Mutating a nanobody against a DUF3870 domain-containing protein

How does a binder cover a surface where oily and charged side chains lie side by side? Burying nonpolar groups is generally favorable, while taking water away from a charge has a cost unless a partner replaces it. That is the problem posed by a largely helical site on this target, a DUF3870 domain-containing protein from Actinomycetes.

Target sequence: MIVAEVQPVHWDTAPVAKRDSIIVIGYARVAAGAAAHAVQEHLAISLRIDRETHVVTEVDSTAATGLVRRWLAELLTGVDFSADITPLLAEIETAYLGHGNGAIRQAIGDAWRRYAARAAK

Starting nanobody sequence: QVQLVESGGGMVQPGGSLRLSCAASGFEFEFSSMSWVRRAPGKGPEWVSTIKAFLNEKSYAESVEGRFTISRDNAKNTLYLQMNSLKPEDTALYYCAKVTDYRGRITMDYWGQGTQVTVSS

Structure prediction before any mutation:
Amino acid sequence: MIVAEVQPVHWDTAPVAKRDSIIVIGYARVAAGAAAHAVQEHLAISLRIDRETHVVTEVDSTAATGLVRRWLAELLTGVDFSADITPLLAEIETAYLGHGNGAIRQAIGDAWRRYAARAAK
Amino acid sequence: QVQLVESGGGMVQPGGSLRLSCAASGFEFEFSSMSWVRRAPGKGPEWVSTIKAFLNEKSYAESVEGRFTISRDNAKNTLYLQMNSLKPEDTALYYCAKVTDYRGRITMDYWGQGTQVTVSS
């Protein structure tokens, strides 16, 4: 008598993009005297990055207003961190008029350095 | 606002060595890929070497591979080209260029004035 055996699901056969992604967080100090500093001393920008493509797929942040958080998500989603991010930084420098411009650019740069350091191993 | 200033050129005998430097300012050097390009007398520009910001990946034209070494010092915002075993055909005006590799487009929109390398017996 032969008994059919049900094979278990193989982990190596589920190569979905989220399994190959990493969360990286970039930080910057918020300037003293800004309203956002009274609530939180640091800006944090969280990025989900696909490790195979180096492309940012999801973005969240501690920016004080929902409009800025959504704007950052629109701007950063689809960015290839293995490519040159200086056009992105230049766009932020000119498109964001207000306190926190430097912090936003610093936090993105911090996330890039952290991701690049991990990828180098 | 982007400024690139090359130096280190000069006259050298065949088989000699030179080290070129490029001082960069006006952009976030550590996030940018950088190239050396040369223009020989009577010829158009020729790509020599590129170093990416991401992982410091290096590439060389076939004509210089094994003889030239590109490097960078992000703390000093400086790009280098070590040229060994120089040949008369290496005689050219050497330019430092900022590479923009963004969303699949590679451009070299910013160049210095160049530094002259002359290899002659």

All structures and binding effects here are computed from a model's assessment of the interface, and none is measured. Residues are numbered sequentially along each chain, not by an antibody scheme, and CDR1, CDR2 and CDR3 are the nanobody's binding loops. Each variant is made from and compared with the current lead, initially the starting nanobody.

1. What does the mutation T107S in the binder's CDR3 do? Result: Predicted affinity is about the same. Neither threonine nor serine keeps a lasting contact with the target here, so the lost methyl group probably has little to do at the interface. The starting nanobody remains the current lead.

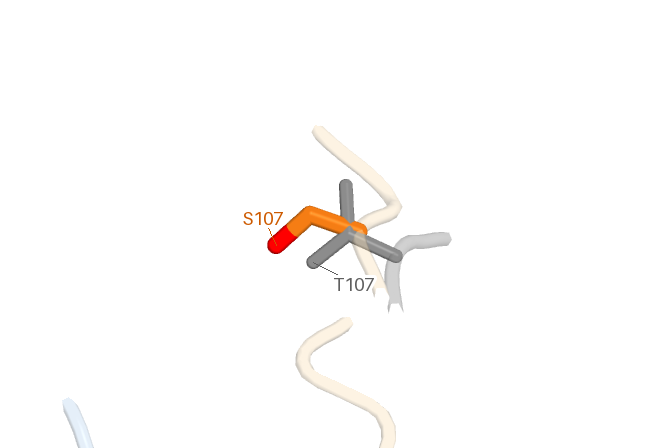
T107S, with the old side chain in gray and the new one in orange; target residues, blue in the close-ups, are too distant to appear here. These views use one predicted model apiece and draw its polar contacts as dashes; only those that persist from model to model count as bonds in the text.

2. How does the binder fare with E30W in CDR1 and V99Y in CDR3? Result: It is predicted to bind far worse. In the current lead, binder E30 lies against target R113 and forms a salt bridge with it, while binder V99 only grazes target D84. The variant cannot be placed reliably on the target. A lost charge pair, added bulk or both could be responsible, and neither mutation is kept.

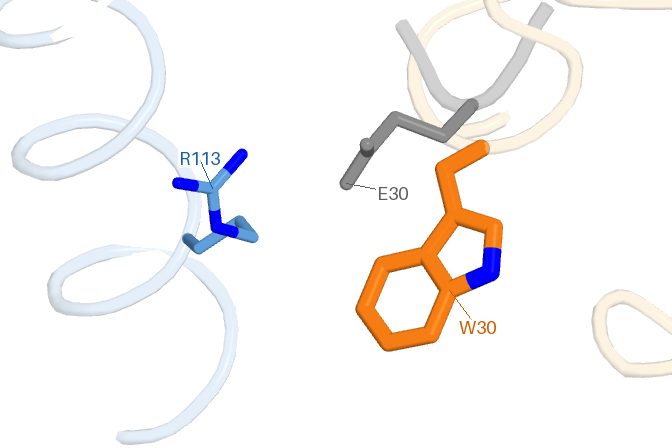
E30W, shown with target R113.

3. What follows from T100L in CDR3? Result: The variant is expected to be a stronger binder. Binder T100 rests against target P87, whereas leucine reaches both P87 and D84. Binder S33 and the backbone of binder D101 gain hydrogen bonds to target D84, and binder F54 picks up target F81. These gains seem to outweigh the losses, which include the salt bridge from binder K98 to target D84. This variant becomes the current lead.

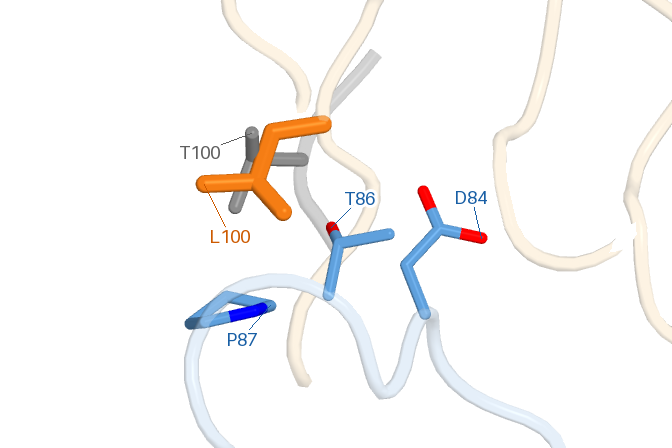
T100L beside target D84, T86 and P87.

4. What happens when F54Y adds a hydroxyl group in CDR2? Result: Predicted affinity is lower. Binder F54 sits among target H54, F81, S82, W112, Y115, A116 and A119, and tyrosine retains only S82, Y115 and A116. The hydroxyl may be too polar, or make the side chain too long, for this largely hydrophobic pocket. The current lead keeps phenylalanine.

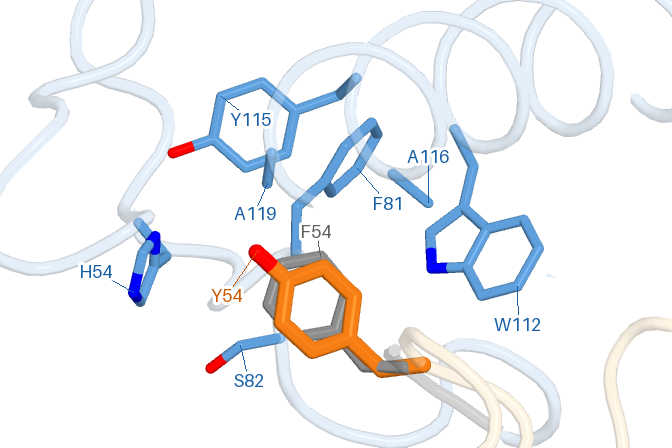
F54Y among target H54, F81, S82, W112, Y115, A116 and A119.

5. What is the effect of E30D in CDR1? Result: The variant is predicted to bind worse. The shorter aspartate still forms a salt bridge with target R113, and binder E28 and F31 also gain contacts with that arginine. The contacts therefore do not explain the decline. E30 stays in the binder.

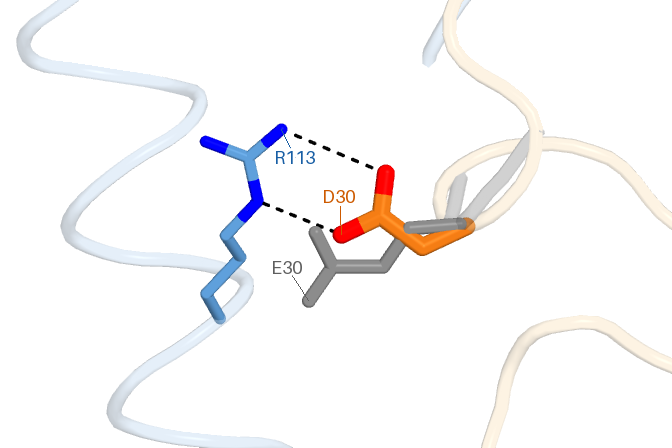
E30D and target R113, with the old binder laid onto the new pose.

6. How does F54S in CDR2 compare with the current lead? Result: A much weaker binder is expected. Serine is small and polar, and it probably cannot fill the space that the phenyl ring occupies beside target W112, Y115 and their neighbors. No dependable binding position emerges, so the new contacts are unknown. The mutation is dropped.

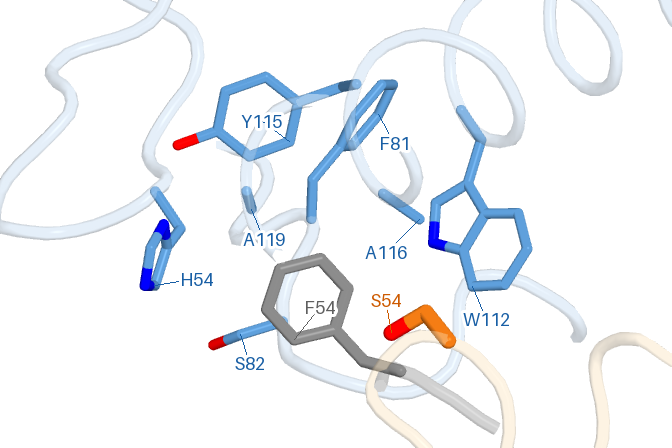
F54S laid onto the earlier design's pose, with target residues including H54, W112 and Y115.

7. What do S32T and S33D do together in CDR1? Result: Predicted affinity is far lower. Binder position 32 only brushes the target with either side chain. At position 33, aspartate loses the hydrogen bond that serine makes to target D84, and the bond between the backbones of binder D101 and target D84 also disappears. Repulsion between neighboring carboxylates is a plausible cause, although the mutations are not tested separately. Both are discarded.

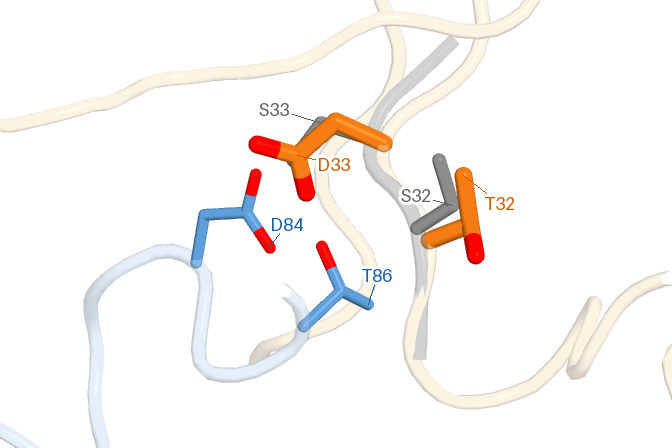
S32T and S33D near target D84 and T86.

8. What comes of pairing S32F in CDR1 with F54E in CDR2? Result: This variant is predicted to bind much worse. A large ring replaces a serine that skims target D84 and T86, and a charge replaces the ring in the pocket by target W112. With no trustworthy model of the complex, crowding and the cost of burying glutamate both remain possible explanations. The current lead is unchanged.

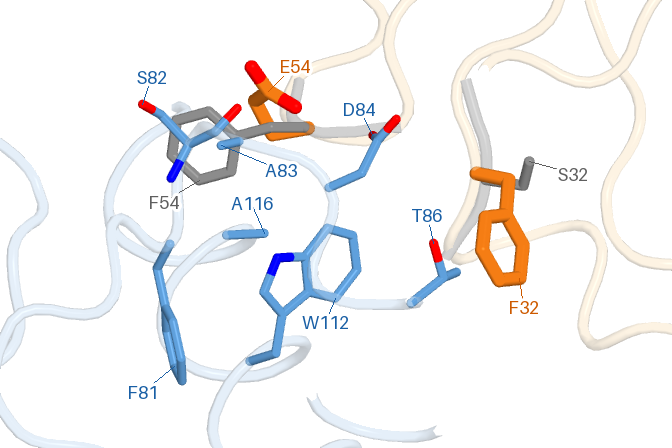
F54E and S32F laid onto the earlier design's pose, with target residues including F81, D84, T86 and W112.

9. How does the binder respond to D101Y in CDR3? Result: It is predicted to bind about as well as before. Binder D101 hydrogen-bonds to target D84 through its backbone, and tyrosine preserves those bonds. That probably explains why so different a side chain has so little effect. The mutation is not carried forward.

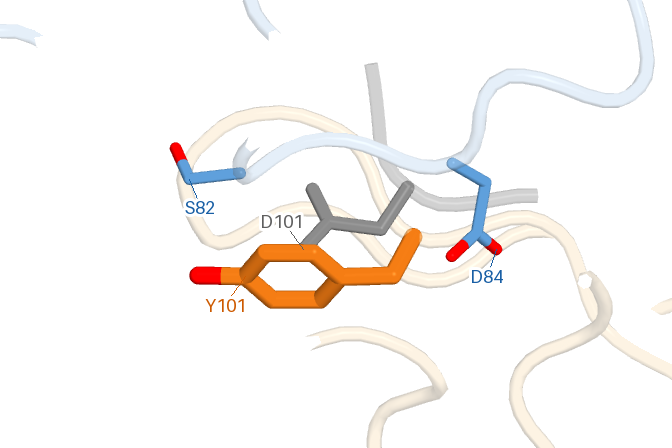
D101Y beside target S82 and D84.

10. What happens with S33T in CDR1 plus D101K in CDR3? Result: Predicted affinity is higher. Where binder S33 offers target D84 a hydrogen bond, T33 makes a backbone hydrogen bond and also nestles against it. Binder K101 gives up the bonds that D101 makes, but binder K98 regains its salt bridge to target D84. Threonine's methyl group may improve the fit, and removing a negative charge near target D84 may help too, so neither mutation can take sole credit. Both enter the current lead.

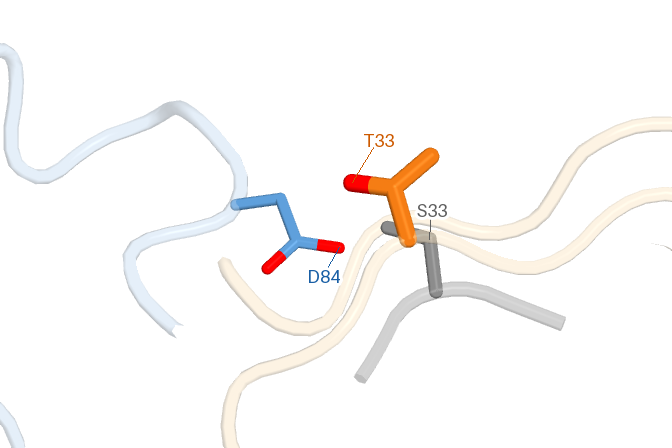
S33T beside target D84.

11. What does L100T, which restores the original CDR3 residue, do now? Result: The variant is predicted to bind better. Threonine keeps leucine's contacts with target D84 and P87 and adds a hydrogen bond to D84, while binder M108 comes to rest against target T86 and P87. Since leucine is favored in variant 3, the preference here appears to depend on the surroundings, which now include binder T33 and K101. This variant takes over as the current lead.

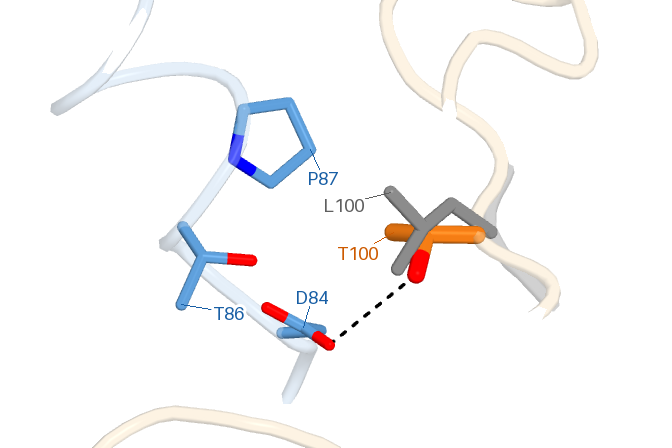
L100T with target D84, T86 and P87.

12. How do L55W in CDR2 and R103Y in CDR3 affect the design? Result: It is expected to be a far weaker binder. Tryptophan retains leucine's contacts with target A119 and A120 and adds a hydrogen bond to the backbone of target A116. Tyrosine, however, loses arginine's salt bridge to target E91 and its hydrogen bond to the backbone of target L75. Binder T100 also loses its hydrogen bond to target D84. These polar losses may dominate, though the bulk of tryptophan could contribute. Neither mutation is retained.

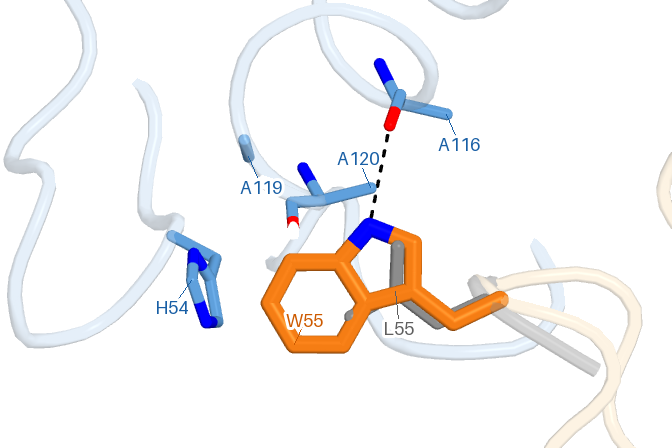
L55W near target H54, A116, A119 and A120.

13. What does the exchange of rings in F54H do in CDR2? Result: Predicted affinity is much lower. Histidine is aromatic, but smaller and more polar than phenylalanine, and the model finds no convincing placement for the variant. Taken with the tyrosine and serine results, this suggests that the pocket around target W112 and Y115 prefers a fully nonpolar ring. The binder keeps F54.

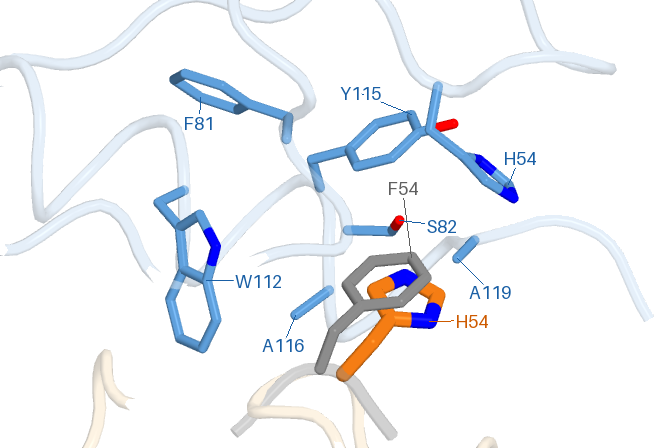
Binder mutation F54H among target residues including H54, F81, W112 and Y115.

14. What is the outcome of T33S in CDR1 together with V99T in CDR3? Result: The variant is predicted to bind far worse. Serine makes only glancing contact with target D84, without the close fit and backbone hydrogen bond of binder T33, and binder T100 loses its hold on that aspartate too. Binder position 99 goes from no lasting contact to a marginal one. A loosened grip on target D84 is the likely cause, but either mutation could contribute. The current lead stands.

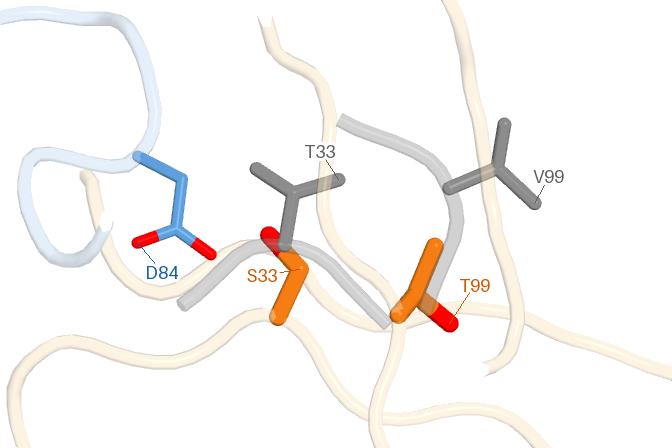
T33S and V99T around target D84.

15. How does F31H in CDR1 turn out? Result: A far weaker binder is predicted. Binder F31 lies against target I85, L89, G109, W112 and R113, a mostly nonpolar patch formed by helices. The variant's position on the target is too uncertain to give new contacts, but the more polar histidine is probably a poor match for that surface. Phenylalanine stays.

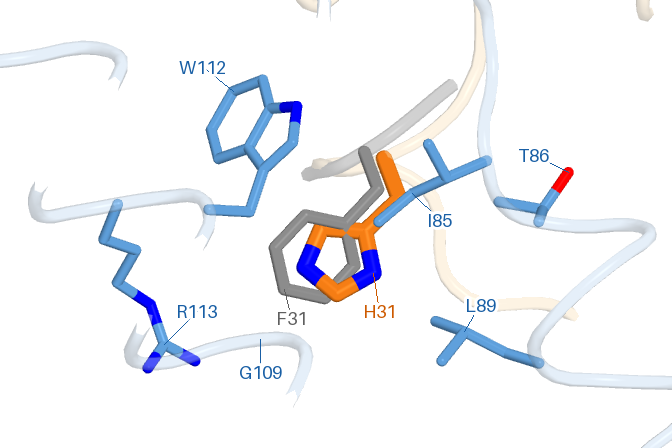
F31H laid onto the earlier design's pose, with target I85, T86, L89, G109, W112 and R113.

16. What does E28D in CDR1 do? Result: Predicted affinity is essentially unchanged. Binder E28 touches target L89 and forms a salt bridge with target R105, whereas aspartate only skims target T86 and L89. The salt bridge seems to contribute little, as is common when water competes for both charges. The current lead keeps E28.

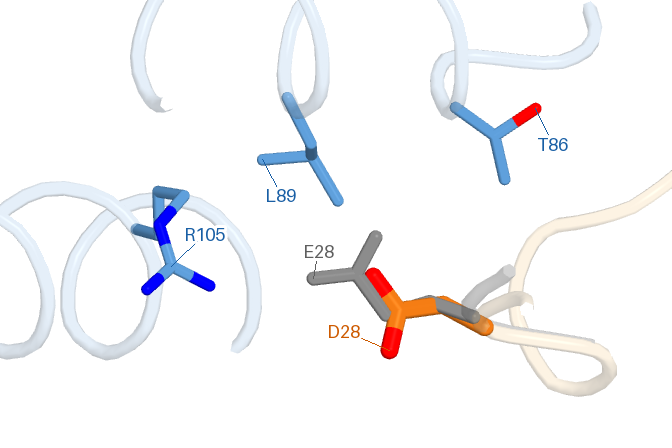
E28D near target T86, L89 and R105.

17. What if E28D is combined with T33S in CDR1? Result: The pair is predicted to bind much worse. Both new residues make only faint contact with the target, and binder T100 again lets go of target D84. The nanobody shifts, bringing its W47 and K101 against target Q7 and W11, respectively. Because E28D alone is neutral and variant 14 also carries T33S, losing threonine is the likeliest cause, although a joint effect is possible. Neither mutation is adopted.

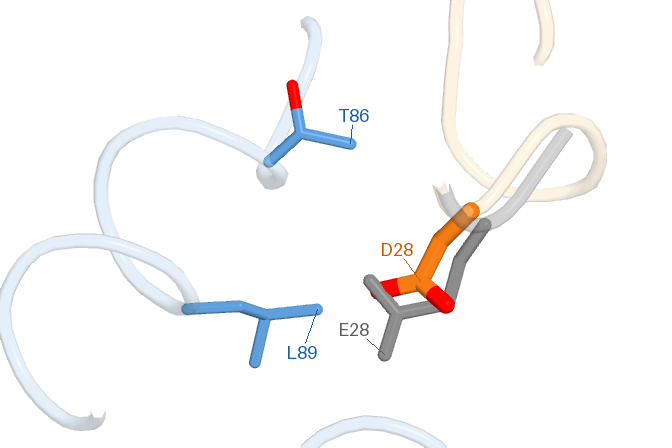
E28D with target T86 and L89, the old binder laid onto the new pose.

18. What is the effect of A53V in CDR2? Result: Predicted affinity is far lower. Valine keeps alanine's contact with target W112 and adds one with target A83. Although CDR1 also gains contacts, binder K52 loses its hydrogen bond to the backbone of target S82, and binder F54 parts from target W112. The branched side chain may push its neighbors out of position. The binder retains alanine.

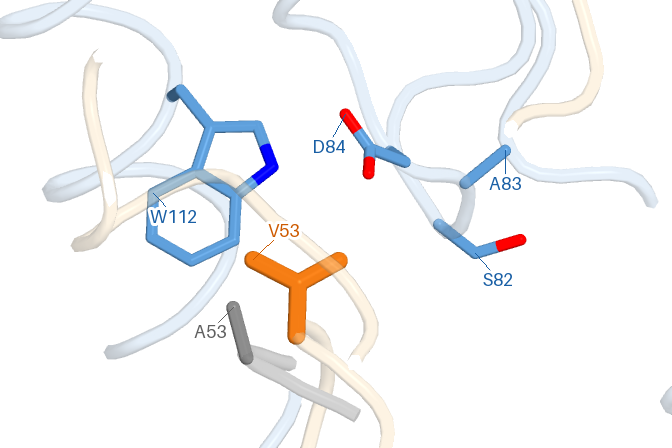
A53V with target S82, A83, D84 and W112, the old binder laid onto the new pose.

The best design overall is variant 11, which is predicted to bind far better than the starting nanobody and has a confidently modelled interface. Because position 100 returns to threonine, it differs from the start only by S33T and D101K.

Final nanobody sequence: QVQLVESGGGMVQPGGSLRLSCAASGFEFEFSTMSWVRRAPGKGPEWVSTIKAFLNEKSYAESVEGRFTISRDNAKNTLYLQMNSLKPEDTALYYCAKVTKYRGRITMDYWGQGTQVTVSS

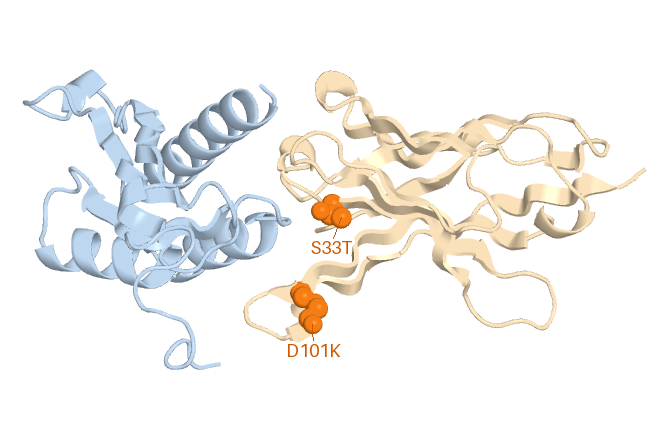
The whole final complex, with the target in pale blue, the binder in pale orange and the side chains that differ from the start as orange spheres.

For this target, the predictions favor phenylalanine at binder positions 31 and 54. F31 covers the patch around target I85, L89 and W112, and F54 fills the pocket lined by target H54, W112, Y115 and A116. Beside it, a small alanine at binder position 53 appears to let the loop settle, while binder L55 covers target A119 and A120.

They also favor a close polar network around target D84, supplied by binder T33, K98 and T100, with lysine at position 101 accompanying it. The preference for threonine over leucine at position 100 appears only with T33 and K101 present. Elsewhere, binder E30 pairs with target R113, where glutamate is preferred to aspartate, and binder R103 pairs with target E91, although its contribution is not isolated. Binder positions 28 and 107 tolerate the conservative mutations tried there alone.

The predictions argue against polar replacements for either phenylalanine and against extra bulk at binder position 53. On the less direct evidence of paired mutations, they also disfavor aspartate or a return to serine at binder position 33, and aromatic residues in place of the charged ones at positions 30 and 103.